Side-chain swaps in a minibinder for a Klebsiella TetR/AcrR regulator

The target was a TetR/AcrR family transcriptional regulator from Klebsiella pneumoniae.

Target sequence: MARPTLHDKSETLGRAIHVFWRKGFSNTSIKDLEMALDMRPGSIYASFDSKAGLFTQALSVYATHQADKTRSVIQAQQNPLDGLLTLLCCFAQEKPDGQPSYACFLVKSLLEMENDEGEMKNLIRQHLLTMESIFGEYFQ

Starting minibinder: SKLLKALKENPEYYEKIKKELEKAMKVWQNFLKKQGKKFSREETAKIMKSLGFDTEKLLKEFDKQ

Folding the sequences together gives this model.
């Protein structure tokens, strides 16, 4: 049997992003994760410590990809107005289910956690501050 | 800022950016309403600001031109 690799963990977190984006944190059971990740609960806990640990890692991977994409769009444009138009088009794009294509998982997670005062809400806010910082440099 | 300076030098972009901004605002407002929150246009603008787009500042700047 092949041992877990960094590539396998990246694929696992991608599957976790998809499940958590669709169902939300609270509505996602360990059984849902077993099926989506093709992992036993013991392996999930060994890799990620908890459902919350998996969720925060999934959010962090997602947020990093969104930030990298945003920086790439900005860096590819010689004219900052074309960069702004491209970013606005991304914000205006909808998936077939009517959800925004850009940063939707972060916002859904923030709304789910809006009444929580825990670490998870703070981590989501820090990711949003990173996004705001990238755009602030562009607009300021 | 680089963006505001570019807008002053390239006023032909105003209608393009305004059009895309309004589309994005509408998409996000409709999405937020579907999440069980009845967000006003102003509340939707606050969410977009946390993602980096200060839509109210941009619209005010466009109105000055």
């Amino acid at each position: 049997m092949a041992r877990p690799t960094l590539h396998d963990k990246s694929e696992t977190l991608g599957r976790a992003i998809h499940v958590f984006w669709r169902k939300g944190f609270s509505n996602t059971s360990i059984k849902d994760l077993e099926m989506a990740l093709d992992m036993r609960p013991g392996s999930i806990y060994a890799s990620f410590d908890s459902k919350a640990g998996l969720f925060t890692q999934a959010l962090s991977v997602y947020a990093t990809h969104q930030a990298d994409k945003t920086r790439s769009v900005i860096q590819a444009q010689q004219n900052p107005l074309d960069g702004l138009l491209t970013l606005l088009c991304c914000f205006a794009q909808e998936k077939p289910d009517g959800q925004p294509s850009y940063a939707c998982f972060l916002v859904k997670s923030l709304l789910e956690m809006e009444n929580d005062e825990g670490e998870m809400k703070n981590l989501i806010r820090q990711h949003l501050l990173t996004m705001e910082s990238i755009f602030g440099e562009y607009f300021q | 800022s680089k963006l505001l300076k570019a807008l002053k030098e390239n006023p032909e972009y105003y209608e393009k950016i305004k059009k895309e901004l309004e589309k994005a605002m509408k998409v996000w407002q409709n999405f937020l309403k579907k999440q069980g929150k009845k967000f006003s246009r102003e509340e939707t603008a606050k969410i977009m600001k946390s993602l980096g787009f200060d839509t109210e500042k941009l619209l005010k700047e466009f109105d000055k031109q």

All structures and binding effects described here were predicted by computation, and none was measured.

The first mutant, Leu3→Asp + Leu32→Asn, was computed to be strongly unfavorable relative to the starting binder. Leu3, in the binder's first helix, had rested against the target's Leu84 and Phe139, while Leu32 in the second helix only grazed target Val107 and Leu111. The mutant could not be placed reliably on the target. A carboxylate among nonpolar side chains is a plausible cause, although either swap may have contributed.

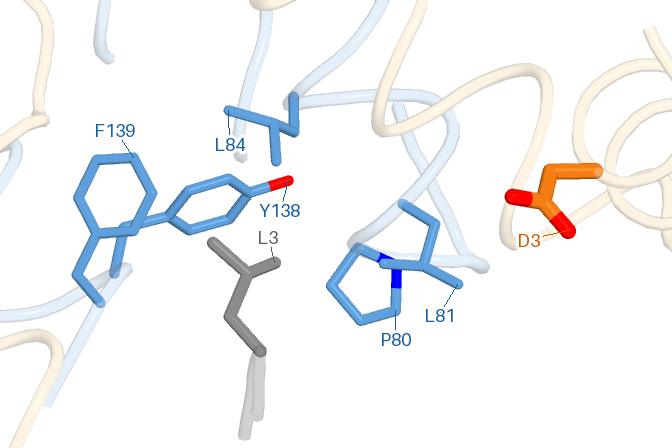
Leu3→Asp is overlaid on the earlier pose near target Leu84 and Phe139, with the old side chain gray, the new one orange and target residues blue. Each close-up shows one of several predicted models, with close polar atoms joined by dashes; a bond that most other predictions lack is treated as absent in the text.

Ile17→Asn, made alone, was also computed to be strongly unfavorable. From the binder's second helix, Ile17 had packed against three target leucines, Leu81, Leu84 and Leu85. With asparagine, no dependable binding arrangement emerged. An amide needs hydrogen-bond partners that leucine side chains cannot supply, which suggests that this position requires a nonpolar residue.

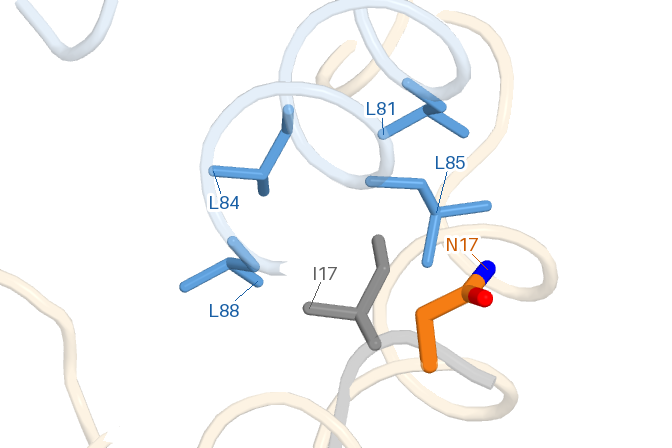
Ile17→Asn is overlaid on the earlier pose beside target Leu81, Leu84, Leu85 and Leu88.

For Leu3→Val + Lys23→Ile, the computed effect was again highly unfavorable, and the binder's position was uncertain. Lys23, in the second helix, had only brushed the target's Ala92. Valine is nonpolar but shorter than leucine, so it may have fallen short of target Leu84 and Phe139. Both new residues also branch at the beta carbon and favor helices less than those they replaced. The two swaps' effects could not be separated.

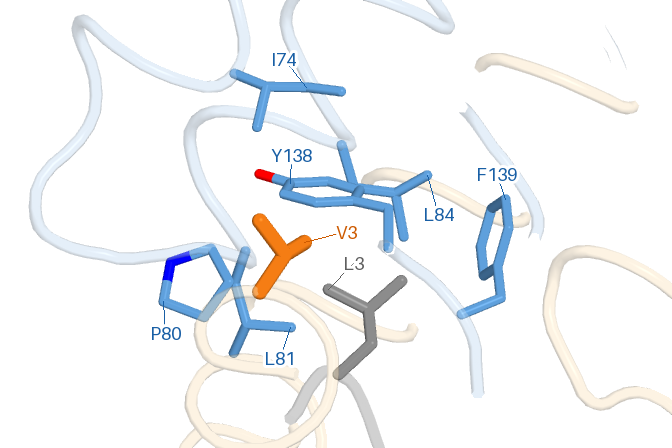
Leu3→Val is overlaid on the earlier pose among target Pro80, Leu81, Leu84, Tyr138 and Phe139.

Leu21→Tyr + Asp54→Lys was computed to be favorable, and this mutant became the working design. Asp54, in the loop before the binder's fourth helix, had made no lasting target contact, whereas Lys54 formed a salt bridge with the target's Glu132. In the second helix, Tyr21 touched target Leu88 more lightly than leucine had. The new charge pair offered the more visible explanation, but this comparison alone could credit neither swap.

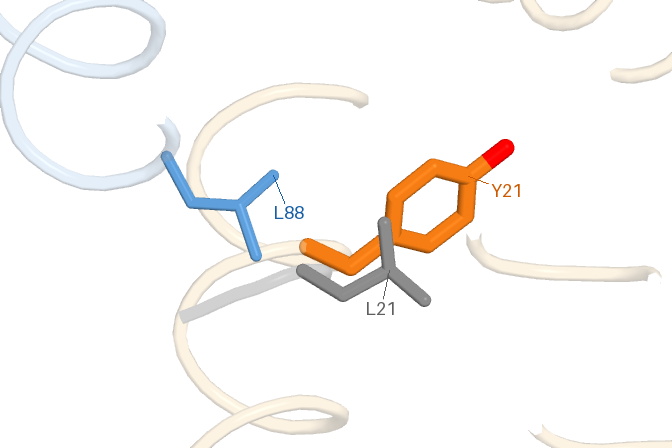
Leu21→Tyr is shown beside target Leu88.

Against that working design, Glu20→His + Leu58→Arg was computed to be unfavorable. His20, in the second helix, kept glutamate's contacts with the target's Leu85, Leu88 and Cys89. In the fourth helix, position 58 traded a faint contact with target Leu84 for an equally faint one with Gln140. Elsewhere, the binder's Leu3 lost target Pro80 and Leu81. These changes did not clearly identify a cause.

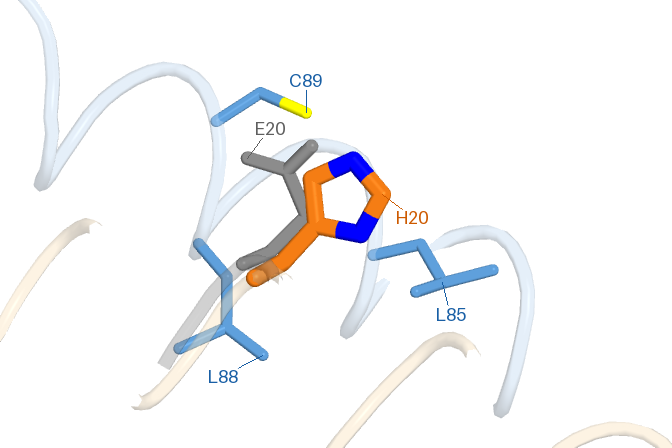
Glu20→His is shown with target Leu85, Leu88 and Cys89.

The pair Phe31→Asn + Phe39→Asp was computed to be unfavorable too. Phe31, in the second helix, had lain against the target's Gln99, Pro100 and Cys104, and the loop residue Phe39 against target Leu111. Asn31 merely skimmed target Tyr102 and Ala103, and Asp39 found no consistent partner. The binder shifted, and its Trp28 lost a hydrogen bond to the backbone of target Phe91. Replacing two rings with small polar groups probably removed useful packing.

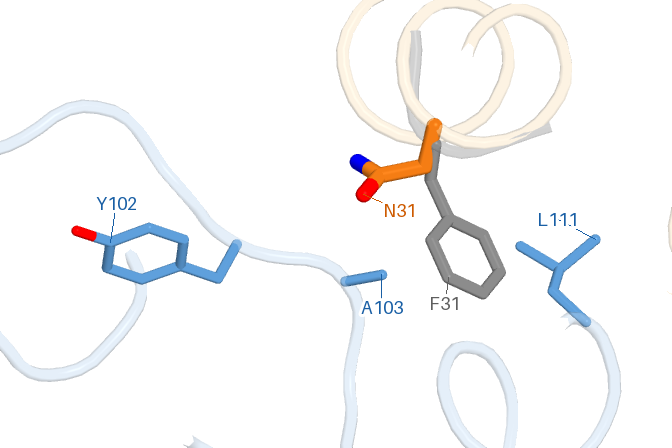
Phe31→Asn is shown near target Tyr102, Ala103 and Leu111, with the old binder overlaid on the new pose.

Ile17→Leu was computed to be about neutral and was not kept. In the working design, Ile17 contacted the target's Leu84 and Leu85, and leucine did the same. Taken with the asparagine mutant, this suggested that nonpolar bulk mattered more here than exact branching.

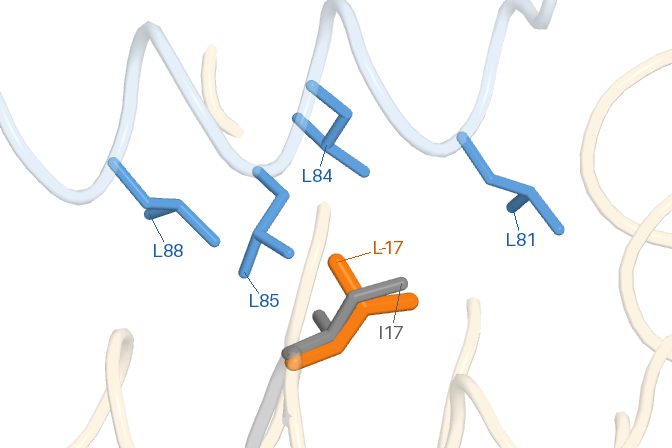
Ile17→Leu is shown among target Leu81, Leu84, Leu85 and Leu88.

Ser50→Tyr likewise made little computed difference, so serine stayed. This residue in the binder's third helix had just reached the target's Leu128 and Glu132. Tyrosine packed against Leu128 and Phe135, but the neighboring binder residue Leu51 lost target Val107. Gains and losses may have cancelled, since a larger side chain can add contacts while disturbing others.

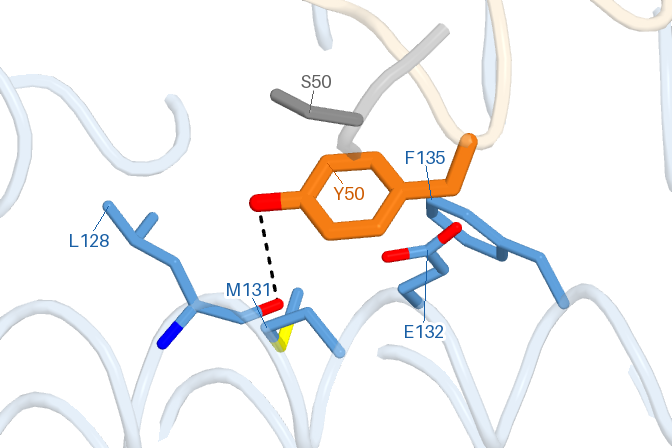
Ser50→Tyr is shown with target Leu128, Met131, Glu132 and Phe135, with the old binder overlaid on the new pose.

Trp28→Phe was computed to be favorable and joined the working design. From the second helix, tryptophan had packed against the target's Phe91, Pro100, Cys104 and Val107 and hydrogen-bonded to the Phe91 backbone. Phenylalanine kept Phe91 and Val107 and added Ala92, but its side chain cannot make that bond. The smaller ring may have fitted more comfortably, and the hydrogen bond appeared dispensable.

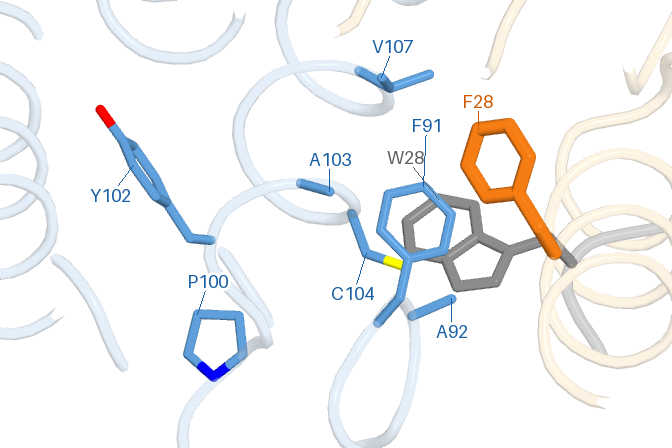
Trp28→Phe is shown with target Phe91, Ala92, Pro100, Cys104 and Val107.

With Lys37→Arg + Phe53→Val, the computed change was unfavorable. Arg37, in a binder loop, preserved lysine's contact with the target's Leu111 and its salt bridge to Glu114. Phe53, in the loop after the third helix, had reached target Leu87, Leu88, Phe91 and Phe135, of which valine retained only Phe91. Lost packing there seemed the likelier cause, though neither swap was tested alone.

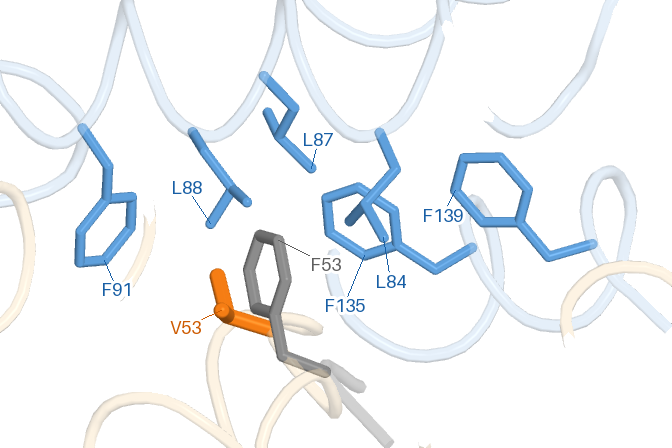
Phe53→Val is shown among target Leu87, Leu88, Phe91 and Phe135.

Ile17→Met + Phe53→Glu was computed to be unfavorable by a wide margin. Met17 kept the target's Leu84 and Leu85 and also reached Leu81. Glu53 gave up the ring's nonpolar contacts and brought a negative charge close to the target's Glu132. Lost packing compounded by repulsion would fit both substitutions at position 53, although a cost from methionine could not be excluded.

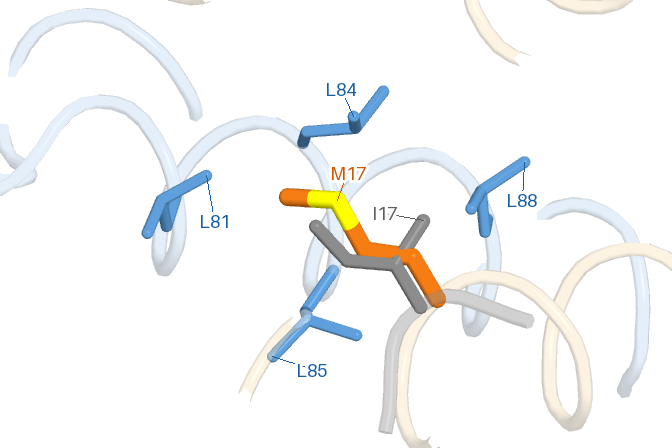
Ile17→Met is shown with target Leu81, Leu84, Leu85 and Leu88.

The single swap Lys16→Leu was computed to be favorable and was carried forward. Both residues, in the binder's second helix, lay against the target's Leu85, and the binder's Leu51 also regained target Val107. The partner at position 16 was unchanged, but leucine probably suited it better, offering a compact hydrocarbon surface in place of a flexible, charged chain.

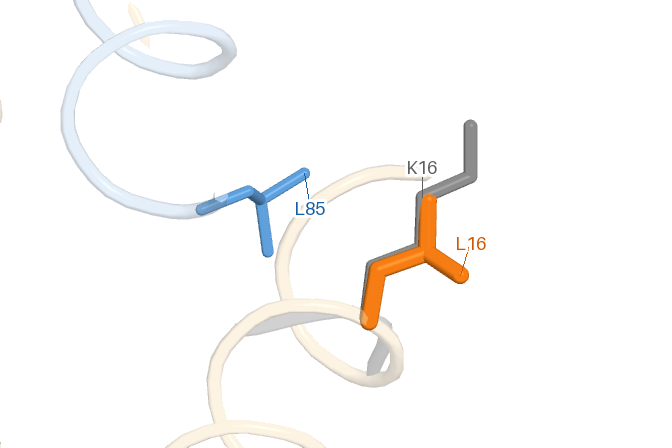
Lys16→Leu is shown beside target Leu85.

One helical turn along, Glu20→Tyr was computed to be strongly unfavorable. Glutamate had packed against the target's Leu85 and Leu88, presumably through its methylene groups. Tyrosine touched Leu85 and Cys89 but lost Leu88. Both rings tried here appeared in poorer mutants, so a slender side chain may fit best, though the contacts did not explain the size of this loss.

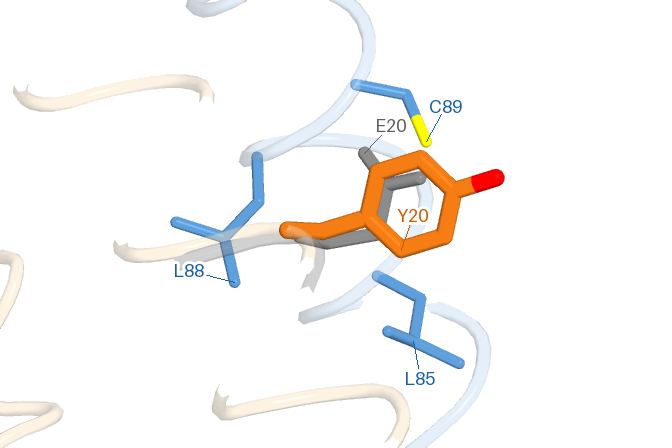
Glu20→Tyr is shown with target Leu85, Leu88 and Cys89.

Tyr21→Leu, which restored the starting residue, was computed to be very unfavorable. By this stage Tyr21 packed against the target's Leu88, and leucine did too, but the binder's Leu58 lost target Phe139. Tyrosine may have helped hold the binder's helices in place, something its target contacts could not establish. The reversal did isolate its predicted value in this working design, suggesting that the earlier gain was not due to Lys54 alone.

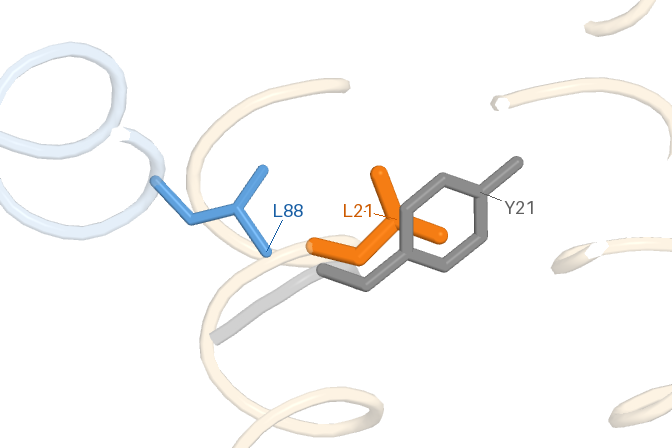
Tyr21→Leu is shown beside target Leu88.

A large unfavorable effect was also computed for Met48→His. Methionine, in the binder's third helix, had leaned on the target's Phe91, whereas histidine held no stable target contact. The binder's Leu3 also lost target Leu84, and a new salt bridge between binder Lys34 and target Glu94 did not compensate. A flexible nonpolar chain probably met Phe91 better than a rigid, polar ring could.

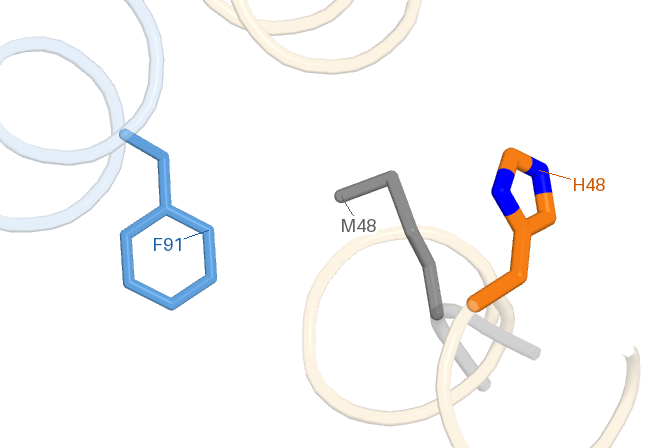
Met48→His is shown beside target Phe91.

Lys54→Val + Leu58→Ile was computed to be strongly unfavorable. In the working design, both original residues now packed against the target's Phe139. Val54 only grazed target Phe135, and Ile58 only grazed Leu84. The beta-branched replacements seemed unable to cover Phe139, and valine also removed a positive charge, but the loss could not be assigned to either swap.

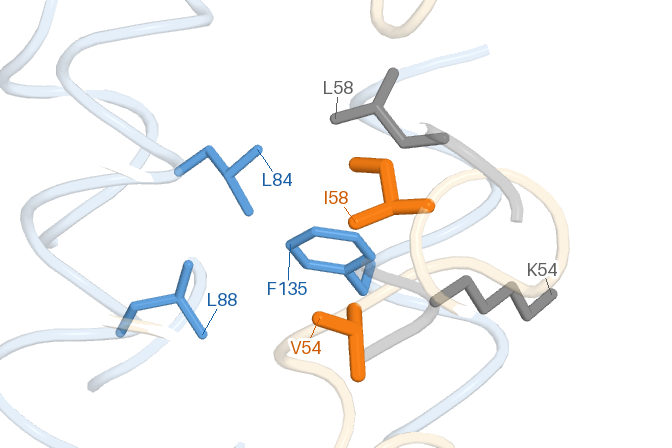
Lys54→Val + Leu58→Ile is shown near target Leu84, Leu88 and Phe135, with the old binder overlaid on the new pose.

The best design overall carried Lys16→Leu + Leu21→Tyr + Trp28→Phe + Asp54→Lys. It was computed to be far more favorable than the starting binder, with a confidently predicted interface.

Final minibinder: SKLLKALKENPEYYELIKKEYEKAMKVFQNFLKKQGKKFSREETAKIMKSLGFKTEKLLKEFDKQ

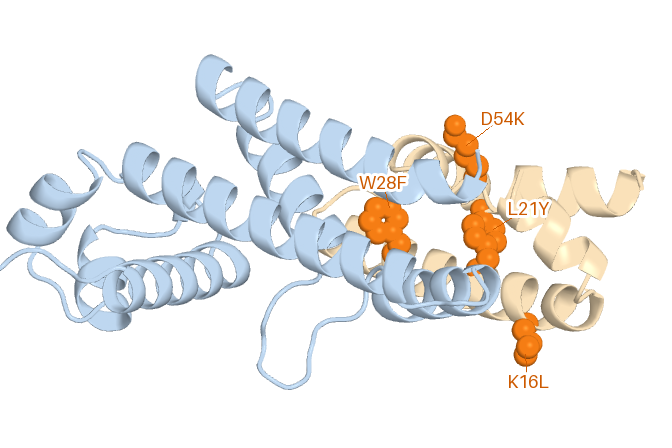
The final complex is shown with the target pale blue, the binder pale orange and side chains that differ from the start as orange spheres.

The predictions favored a binder that covered the target's broad nonpolar surface with well-fitted side chains. Around target Leu81, Leu84, Leu85 and Leu88, that meant leucine at binder position 16, isoleucine or leucine at 17, glutamate rather than a ring at 20, and tyrosine at 21. Around target Phe91, it meant phenylalanine at 28 and methionine at 48. Evidence from paired swaps, which was less certain, supported Leu3 against target Leu84 and Phe139, Phe31 near target Cys104, Phe53 between target Leu88, Phe91 and Phe135, and Lys54 and Leu58 over target Phe139.

The predictions disfavored polar replacements for these nonpolar anchors, smaller side chains at 3 and 53, and negative charge near the target's Glu132. Extra contacts alone were no guarantee of a predicted gain, and giving up a hydrogen bond could be worthwhile.